The target is Shufflon protein B from Streptomyces, or possibly one domain of it: MRVVESSEVTIPPAAGGYPGRAVAVAECPAGETRTGGGAVVTAGNSYADRYHLTASAPISGERWWAFATNSDPSNAGTLKAYAICAKVVKNPTLTTP

The starting binder is a nanobody: QVQLVETGGGLVQAGGSLRLSCAASGSTSSINIMGWFRQAPGKEREFVATIYVRFGITYYADSVKGRFTISRDNGKNMVYLQMHSLKPEDTAIYYCAARRGLSFNPGLEFDYWGQGTQVTVSS

Modelled complex:
């Protein structure tokens, strides 16, 4: 098993009366199955309660996606998604080390 | 390059409905966000609605929430704006816009813009 992380995505400051928004997606390599995932939101200042992870879930294509919002008027945050990937053996054979 | 073409504008009575369409062509595989903006005469262009086209996550301006619905048909590279309960205040040129990035707020520049379609709501 391994953990694959997305690129870091900026969650922009709020503007025009609306929160900033961002999506991050982590994708398992070809030949591996997504078995789980997660996400992290990192605040851009000490007001962490202005930054919200609002979705973290599987999607098709062996991927994990995350969605976050930011109501801070001045500072950006960041979002990463993680996919937990495993190579699944289709017809396993008994073997010894 | 991406080109956006709006259709479906026109004249409609207050309380009526109208459906706008936006067709995207060109290098569309990198487009993550599409949306609608509008500009009434003498006013600044304002945000109406956006959708994360691969995920179906939508956002609406407060002034249209509950009356307008943005939707997509990714098989045809189409985004729609279904407008109900139209008011004279909804009269504007409606622009389709598209963005490659995964981040959004109304203050972020969109990468591509359509030429616009006129919507006129009479009393």
């Amino acid at each position: 098993m391994r953990v694959v992380e997305s690129s870091e995505v900026t969650i922009p400051p709020a503007a025009g009366g609306y929160p900033g928004r961002a999506v991050a997606v982590a994708e398992c390599p070809a030949g591996e199955t997504r078995t789980g995932g997660g996400a992290v939101v990192t605040a851009g200042n000490s007001y962490a309660d202005r930054y919200h992870l609002t979705a973290s879930a599987p999607i098709s294509g062996e991927r994990w996606w995350a969605f976050a919002t930011n109501s801070d008027p001045s500072n950006a945050g960041t979002l990463k998604a993680y996919a937990i990937c495993a190579k699944v053996v289709k017809n396993p054979t008994l073997t010894t080390p | 390059q991406v080109q956006l073409v709006e259709t479906g504008g026109g004249l409609v009575q207050a309380g009526g409905s109208l459906r706008l369409s936006c067709a995207a062509s060109g290098s569309t595989s990198s487009i993550n966000i599409m949306g609608w903006f509008r500009q009434a005469p003498g006013k600044e262009r304002e945000f109406v609605a956006t959708i994360y086209v691969r995920f179906g996550i939508t956002y609406y301006a407060d002034s249209v929430k509950g009356r307008f619905t943005i939707s997509r048909d990714n098989g045809k590279n189409m985004v729609y704006l279904q407008m109900h309960s139209l008011k004279p205040e909804d009269t504007a040129i409606y622009y389709c816009a598209a963005r490659r990035g995964l981040s959004f707020n109304p203050g972020l520049e969109f990468d591509y813009w359509g030429q616009g379609t006129q919507v006129t709501v009479s009393s």

Residues are numbered sequentially along each chain, without an antibody numbering scheme. All structures and binding outcomes here are computed predictions, and none has been measured.

The target site combines strand residues (V9, T10, G20 to V23, V25, I59, W65 and F67) with loop residues (P12, P13, A15, Y18 and P19). The binder's CDR2 loop lays Y52, F55, I57 and Y59 over a largely hydrophobic patch around target V23, W65 and F67. Its CDR3 loop, from L102 to P106, forms hydrogen bonds with the target backbone and reaches target Y18, which framework residue F47 also touches. Each mutant is built on and compared with the parent sequence, meaning the best design so far.

We begin with Y59->W in CDR2, where the tyrosine rests against target R21 and F67. The predicted call is little change in binding, so the parent sequence stays. The tryptophan keeps target R21 and trades F67 for Y18, suggesting that a larger ring only redistributes contact here.

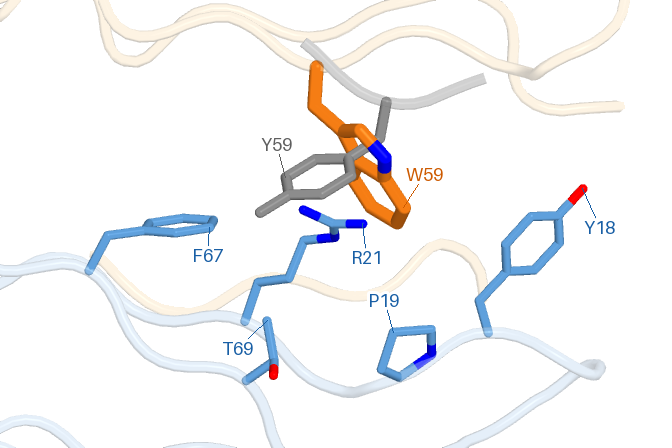
Y59->W, with the old side chain in gray, the new one in orange, and target residues including Y18, R21 and F67 in blue. Here and below, any dashes link polar atoms that lie close in one sampled model; only those that persist from model to model count as bonds in the text.

I57->W replaces a CDR2 isoleucine that touches target W65 and F67. This variant is expected to bind more strongly and becomes the parent sequence. The tryptophan keeps only target W65, while elsewhere binder D62 reaches target Y18, and binder N105 and P106 reach target A15. The local contacts do not explain the gain, which may reflect a small shift of the whole binder.

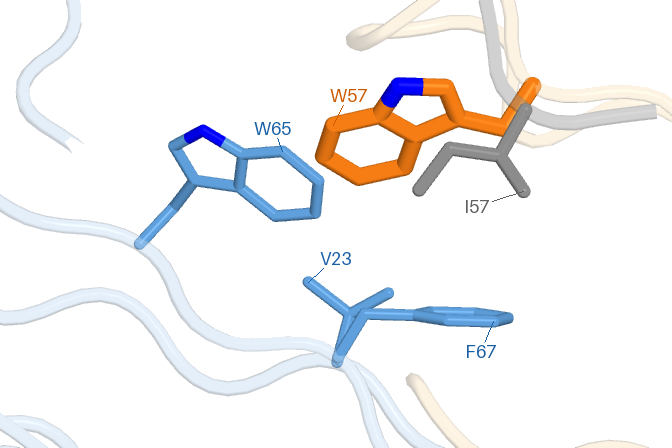
I57->W beside target V23, W65 and F67.

S103->N alters a CDR3 serine that hydrogen-bonds to the backbone of target T10 and lies against P12. The mutant is predicted to bind less tightly than the parent sequence. Asparagine preserves both interactions and adds target A22, so the contacts give no clear reason. Possibly the space suits a smaller side chain.

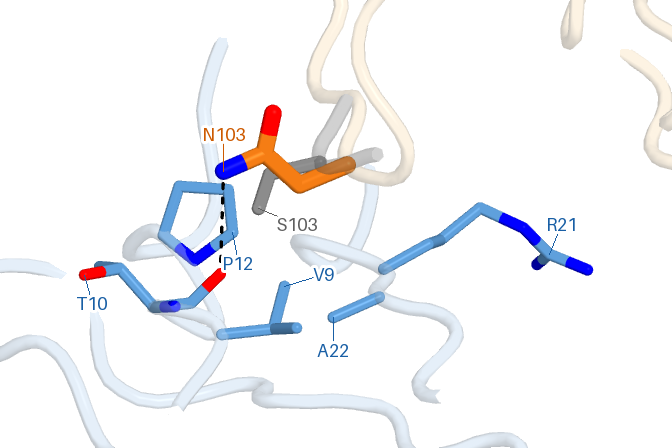
S103->N among target T10, P12 and A22.

S103->V puts a branched, nonpolar side chain in that serine's place beside target T10 and P12. The prediction is a large reduction in binding, and the model cannot place the binder reliably. Valine has no hydroxyl to offer the target backbone, and its branching may crowd the spot.

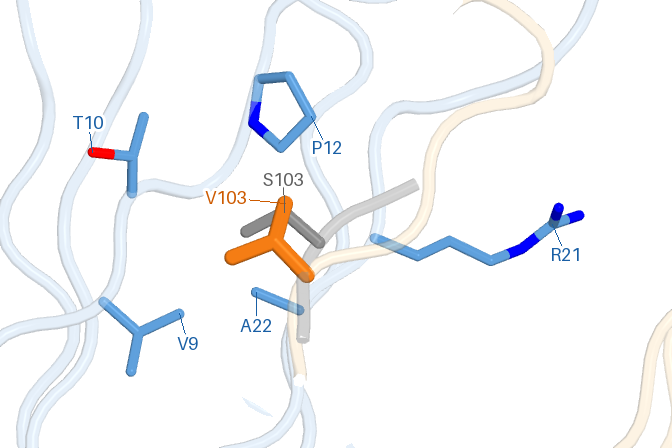
S103->V with target V9, T10 and P12.

Y59->G removes the CDR2 side chain that, in the current parent, touches target Y18 and R21. This variant is expected to bind far more strongly, and the parent sequence now carries G59 with W57. Glycine scarcely meets the target, but binder Y52 gains packing against target R21 and a hydrogen bond to its backbone, and binder W57 reaches target T69. Since tyrosine and tryptophan fare alike at binder position 59, either ring may keep CDR2 from settling closer.

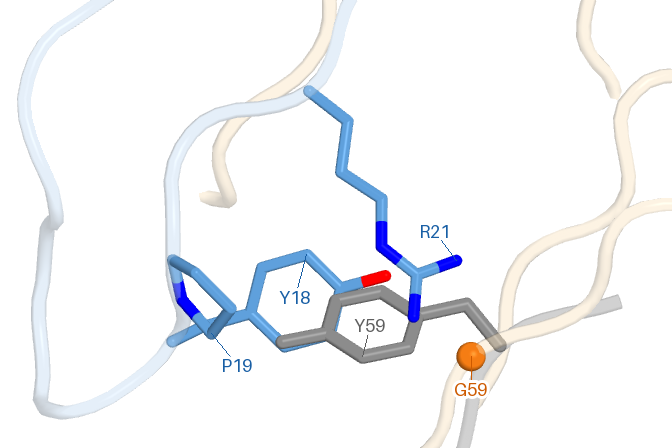
Y59->G near target Y18, P19 and R21.

F55->V shrinks a CDR2 residue that spans target V23, V25, W65 and F67. The mutant is modelled as binding much less tightly than the parent sequence. Valine touches target V23, I59 and W65 but misses V25 and F67, and binder Y52 loses its hydrogen bond to target R21. The broad ring probably both covers the hydrophobic patch and positions its neighbours.

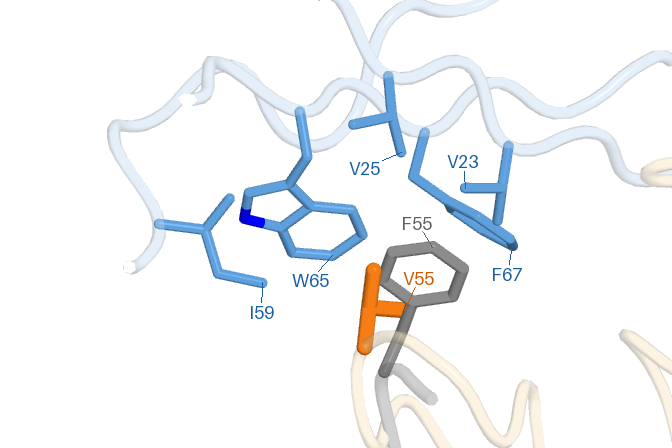
F55->V against target V23, V25, I59, W65 and F67.

N105->T changes a CDR3 asparagine that sits against target P12 and A15 and hydrogen-bonds to the backbone of P13. The computed result is sharply reduced binding. Threonine keeps the target P12 and P13 interactions and exchanges packing on A15 for a hydrogen bond to its backbone, which hardly explains the drop. The cost may lie in CDR2, where F55 loses target F67 and W57 loses target T69.

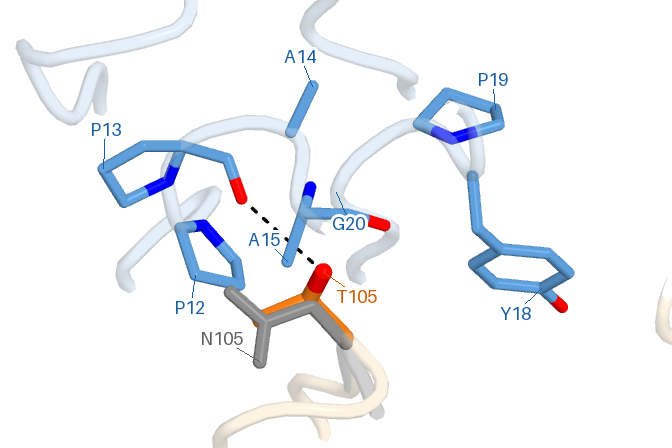
N105->T along the target loop containing P12, P13 and A15.

Y52->L replaces the CDR2 tyrosine that lies on target R21 and V23 and hydrogen-bonds to the R21 backbone. The variant is expected to bind far less strongly. Leucine touches target V23 and F67 but gives up R21 entirely. Hydrophobic bulk alone seems a poor replacement for a ring that both packs and delivers a hydroxyl to the backbone.

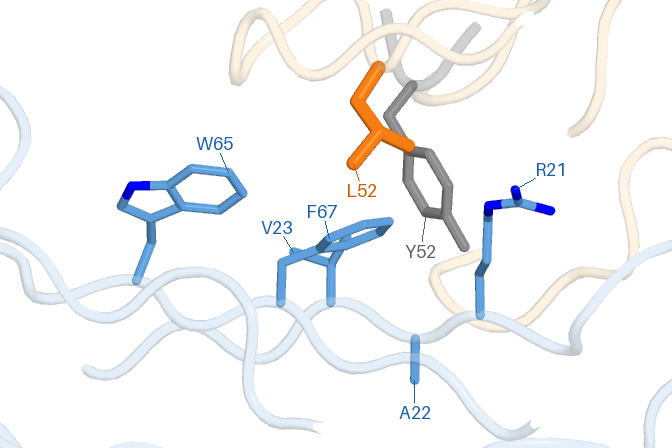
Y52->L next to target R21, V23 and F67.

L102->Y enlarges a CDR3 leucine that contacts target V9 and V23 and pairs backbone to backbone with V23. This mutant is predicted to bind much less tightly than the parent sequence. Tyrosine retains both interactions with target V23 but loses V9. A branched aliphatic side chain probably fits against these valines better than a long, flat ring.

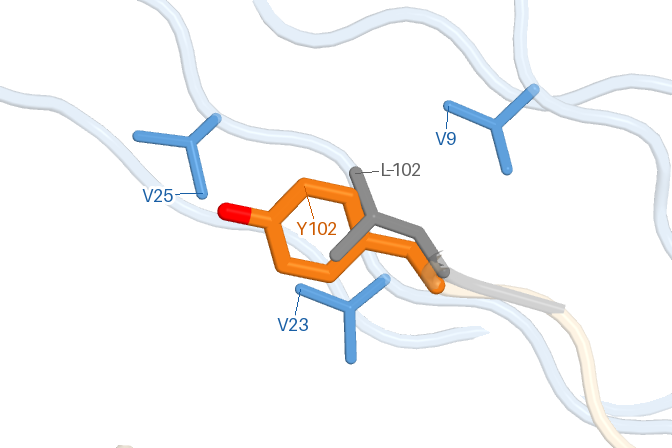
L102->Y with target V9, V23 and V25.

P106->L swaps the CDR3 proline that rests on target Y18. The predicted call is a large loss of binding. Leucine still touches that tyrosine, but binder L108 leaves target P12, and binder W57 leaves target V23 and T69. Proline restricts its own backbone, so it may hold a loop shape on which other contacts depend.

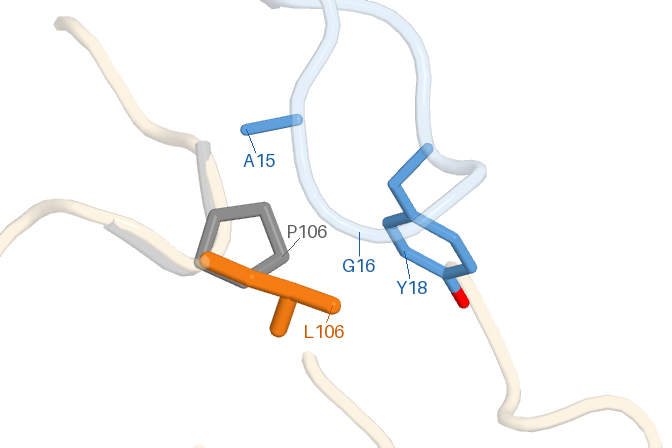
P106->L near target A15, G16 and Y18.

S103->N + N105->D alters the CDR3 side chains that hydrogen-bond to the target backbone at T10 and P13. The double mutant is expected to bind far less strongly, and no dependable bound structure emerges. Aspartate adds a charge and cannot donate a hydrogen bond as asparagine does. That may compound the cost of S103->N, although N105->D is not tested alone.

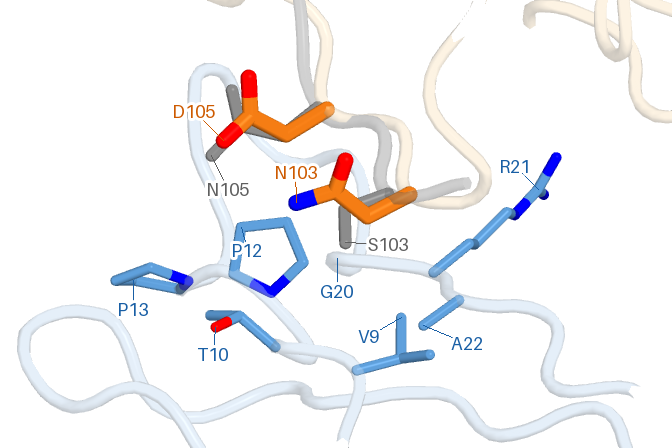
S103->N + N105->D beside target T10, P12 and P13.

P106->I puts a beta-branched residue in place of the proline on target Y18. The mutant is computed to bind much less tightly than the parent sequence. Isoleucine reaches target A15 and G16 as well as Y18, yet binder L108 again loses target P12. Wider local contact apparently cannot make up for the loss of proline's backbone constraint.

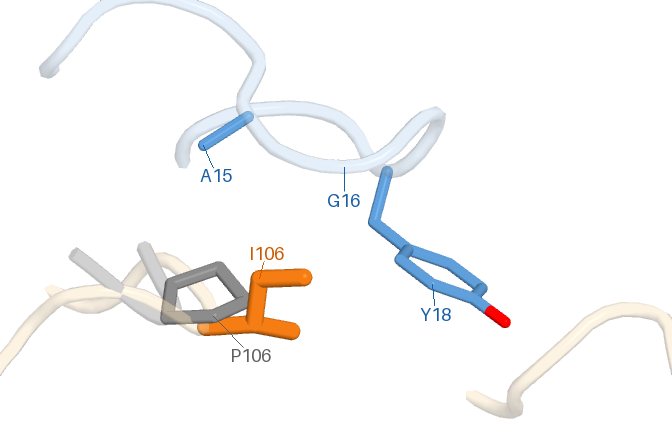
P106->I with target A15, G16 and Y18.

Y52->I + N105->I changes both binder loops, at side chains that hydrogen-bond to the target backbone at R21 and P13, respectively. The prediction is greatly reduced binding, with no trustworthy placement of the binder. Isoleucine can make neither bond, which is a plausible cause, but the effects of the two substitutions cannot be separated.

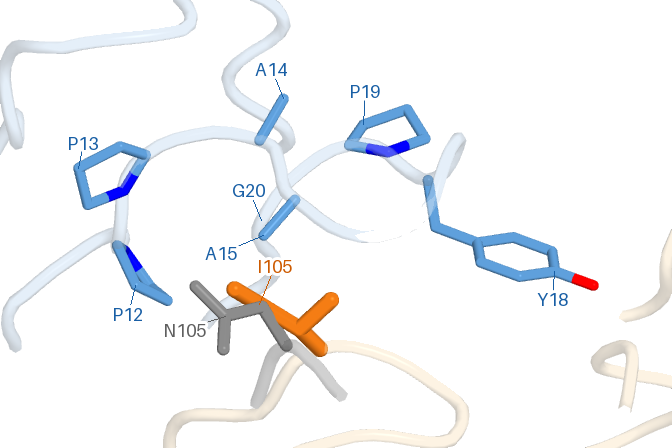
N105->I near target P12, P13 and A15.

P106->T tries a small polar residue where the proline meets target Y18. This variant is expected to bind far less strongly, and its position on the target is too uncertain to read contacts from. With leucine, isoleucine and threonine all costly, the simplest inference is that the proline ring itself matters.

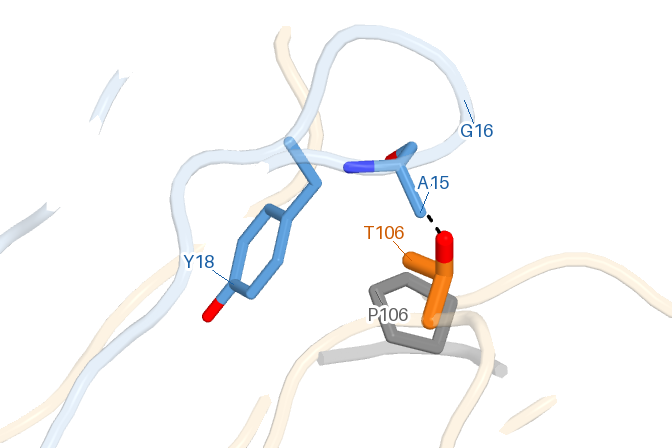
P106->T beside target A15, G16 and Y18.

L102->N exchanges the leucine on target V9 and V23 for a polar residue of similar size. The mutant is predicted to bind much less tightly than the parent sequence, and the model finds no convincing complex. An amide is probably a poor partner for valines. Together with the tyrosine result, this suggests that both shape and nonpolar character count here.

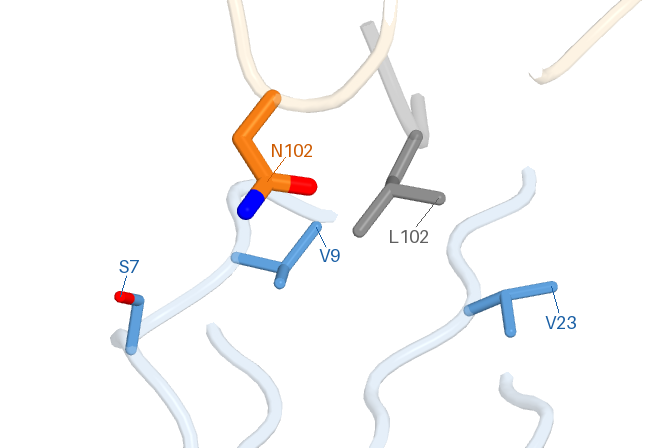
L102->N laid onto the earlier design's pose, with target S7, V9 and V23.

S103->N returns, now in the parent carrying G59, where the serine still bonds to the target T10 backbone and touches P12. The computed call is reduced binding. Asparagine again keeps those contacts and adds target A22, and binder T50 gains a hydrogen bond to target Y18. The same outcome in both backgrounds points to a local preference for serine.

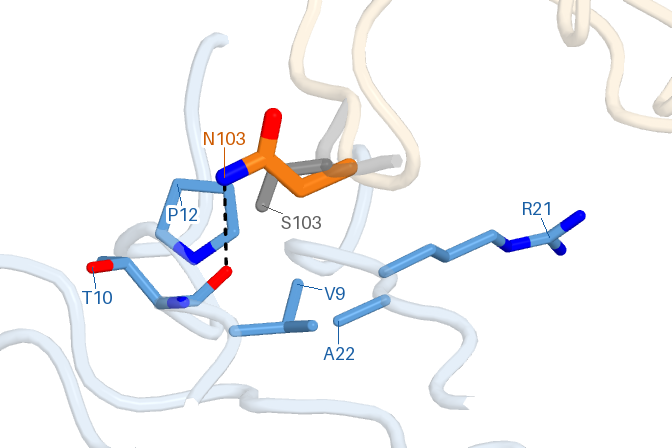
S103->N with target T10, P12 and A22.

S103->G + F104->L removes that serine's side chain and changes its neighbour, which touches target Y18 and pairs backbone to backbone with target R21. The variant is expected to bind far less strongly, and its bound arrangement is unresolved. A missing hydroxyl, a looser backbone and the loss of an aromatic ring could each contribute.

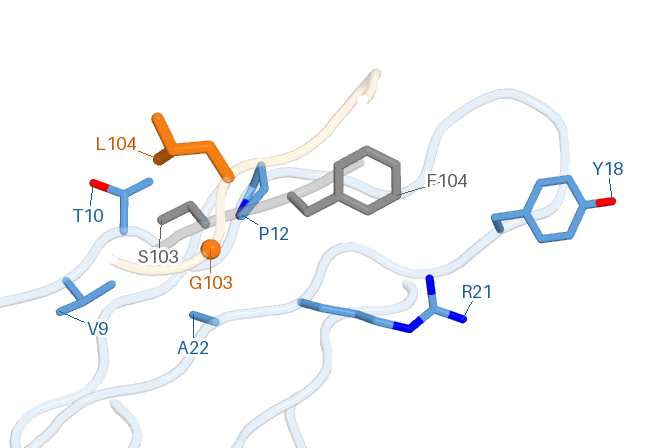
S103->G + F104->L among target T10, P12, Y18 and R21.

W57->I + G107->N restores the original CDR2 isoleucine and adds a side chain in CDR3. In the parent, the tryptophan lies across target R21, V23, F67 and T69, while the glycine only grazes target A15. The mutant is predicted to bind more tightly than the parent sequence and takes its place. Binder I57 contacts target W65 and F67, and binder N107 settles against target A15, though binder F55 loses target F67. The added loop contact may help, or isoleucine may fit better once G59 is present; neither substitution is tested alone in this background.

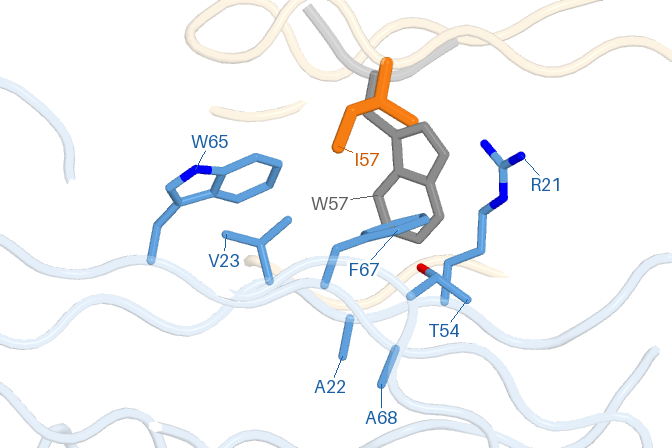
W57->I near target R21, V23, W65 and F67.

F55->Y + F104->I changes two binder phenylalanines, the first lying on target V23 and W65 and the second on target Y18. The predicted call is a large drop in binding. Y55 touches target V23 and V25 but loses W65, while I104 keeps the backbone bond to target R21 but loses Y18. Binder Y52 also stops packing against target R21. Each substitution gives up a contact between aromatic rings, and either or both may be responsible.

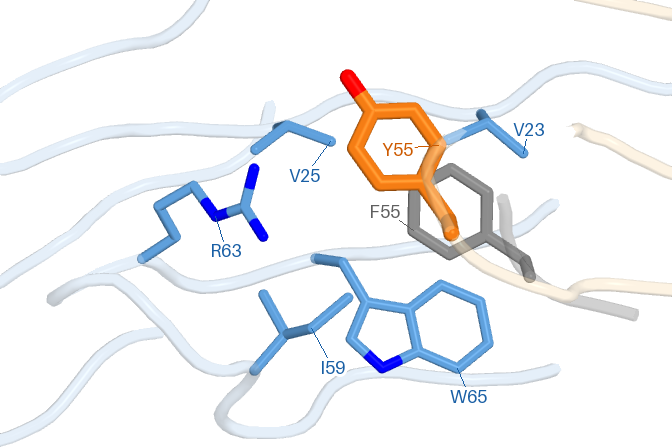
F55->Y against target V23, V25 and W65.

The best design overall differs from the start by Y59->G + G107->N, with position 57 back at isoleucine. It is predicted to bind far better than the starting nanobody, and its interface is modelled with confidence.

Its sequence is: QVQLVETGGGLVQAGGSLRLSCAASGSTSSINIMGWFRQAPGKEREFVATIYVRFGITGYADSVKGRFTISRDNGKNMVYLQMHSLKPEDTAIYYCAARRGLSFNPNLEFDYWGQGTQVTVSS

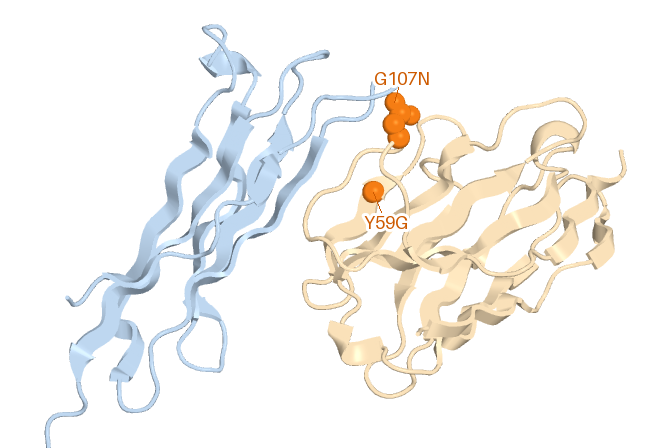
The whole final complex, with the target in pale blue, the binder in pale orange, and side chains that differ from the start as orange spheres.

Against this target, the predictions favor a CDR3 that pairs its backbone, at binder positions 102 and 104, with target V23 and R21. Around that pairing they favor an aliphatic L102 on target V9 and V23, a small hydroxyl-bearing S103 at the target T10 backbone, the amide of N105 at the target P13 backbone, and a rigid P106 on target Y18. An aromatic F104 on target Y18 and N107 against target A15 also look useful, although the evidence for both comes only from double mutants.

In CDR2, the predictions favor Y52 for its ring and its hydrogen bond to the target R21 backbone, F55 over target V23 and W65, and a hydrophobic residue at 57, where the choice between isoleucine and tryptophan may depend on the surrounding sequence. Glycine does best of the residues tried at binder position 59, apparently by making room for its neighbours. The things to avoid are a bulky ring at 59, smaller aliphatic replacements at 52 or 55, a polar or aromatic residue at 102, extra bulk at 103, and giving up N105 or P106, even when the replacement seems to offer a new contact.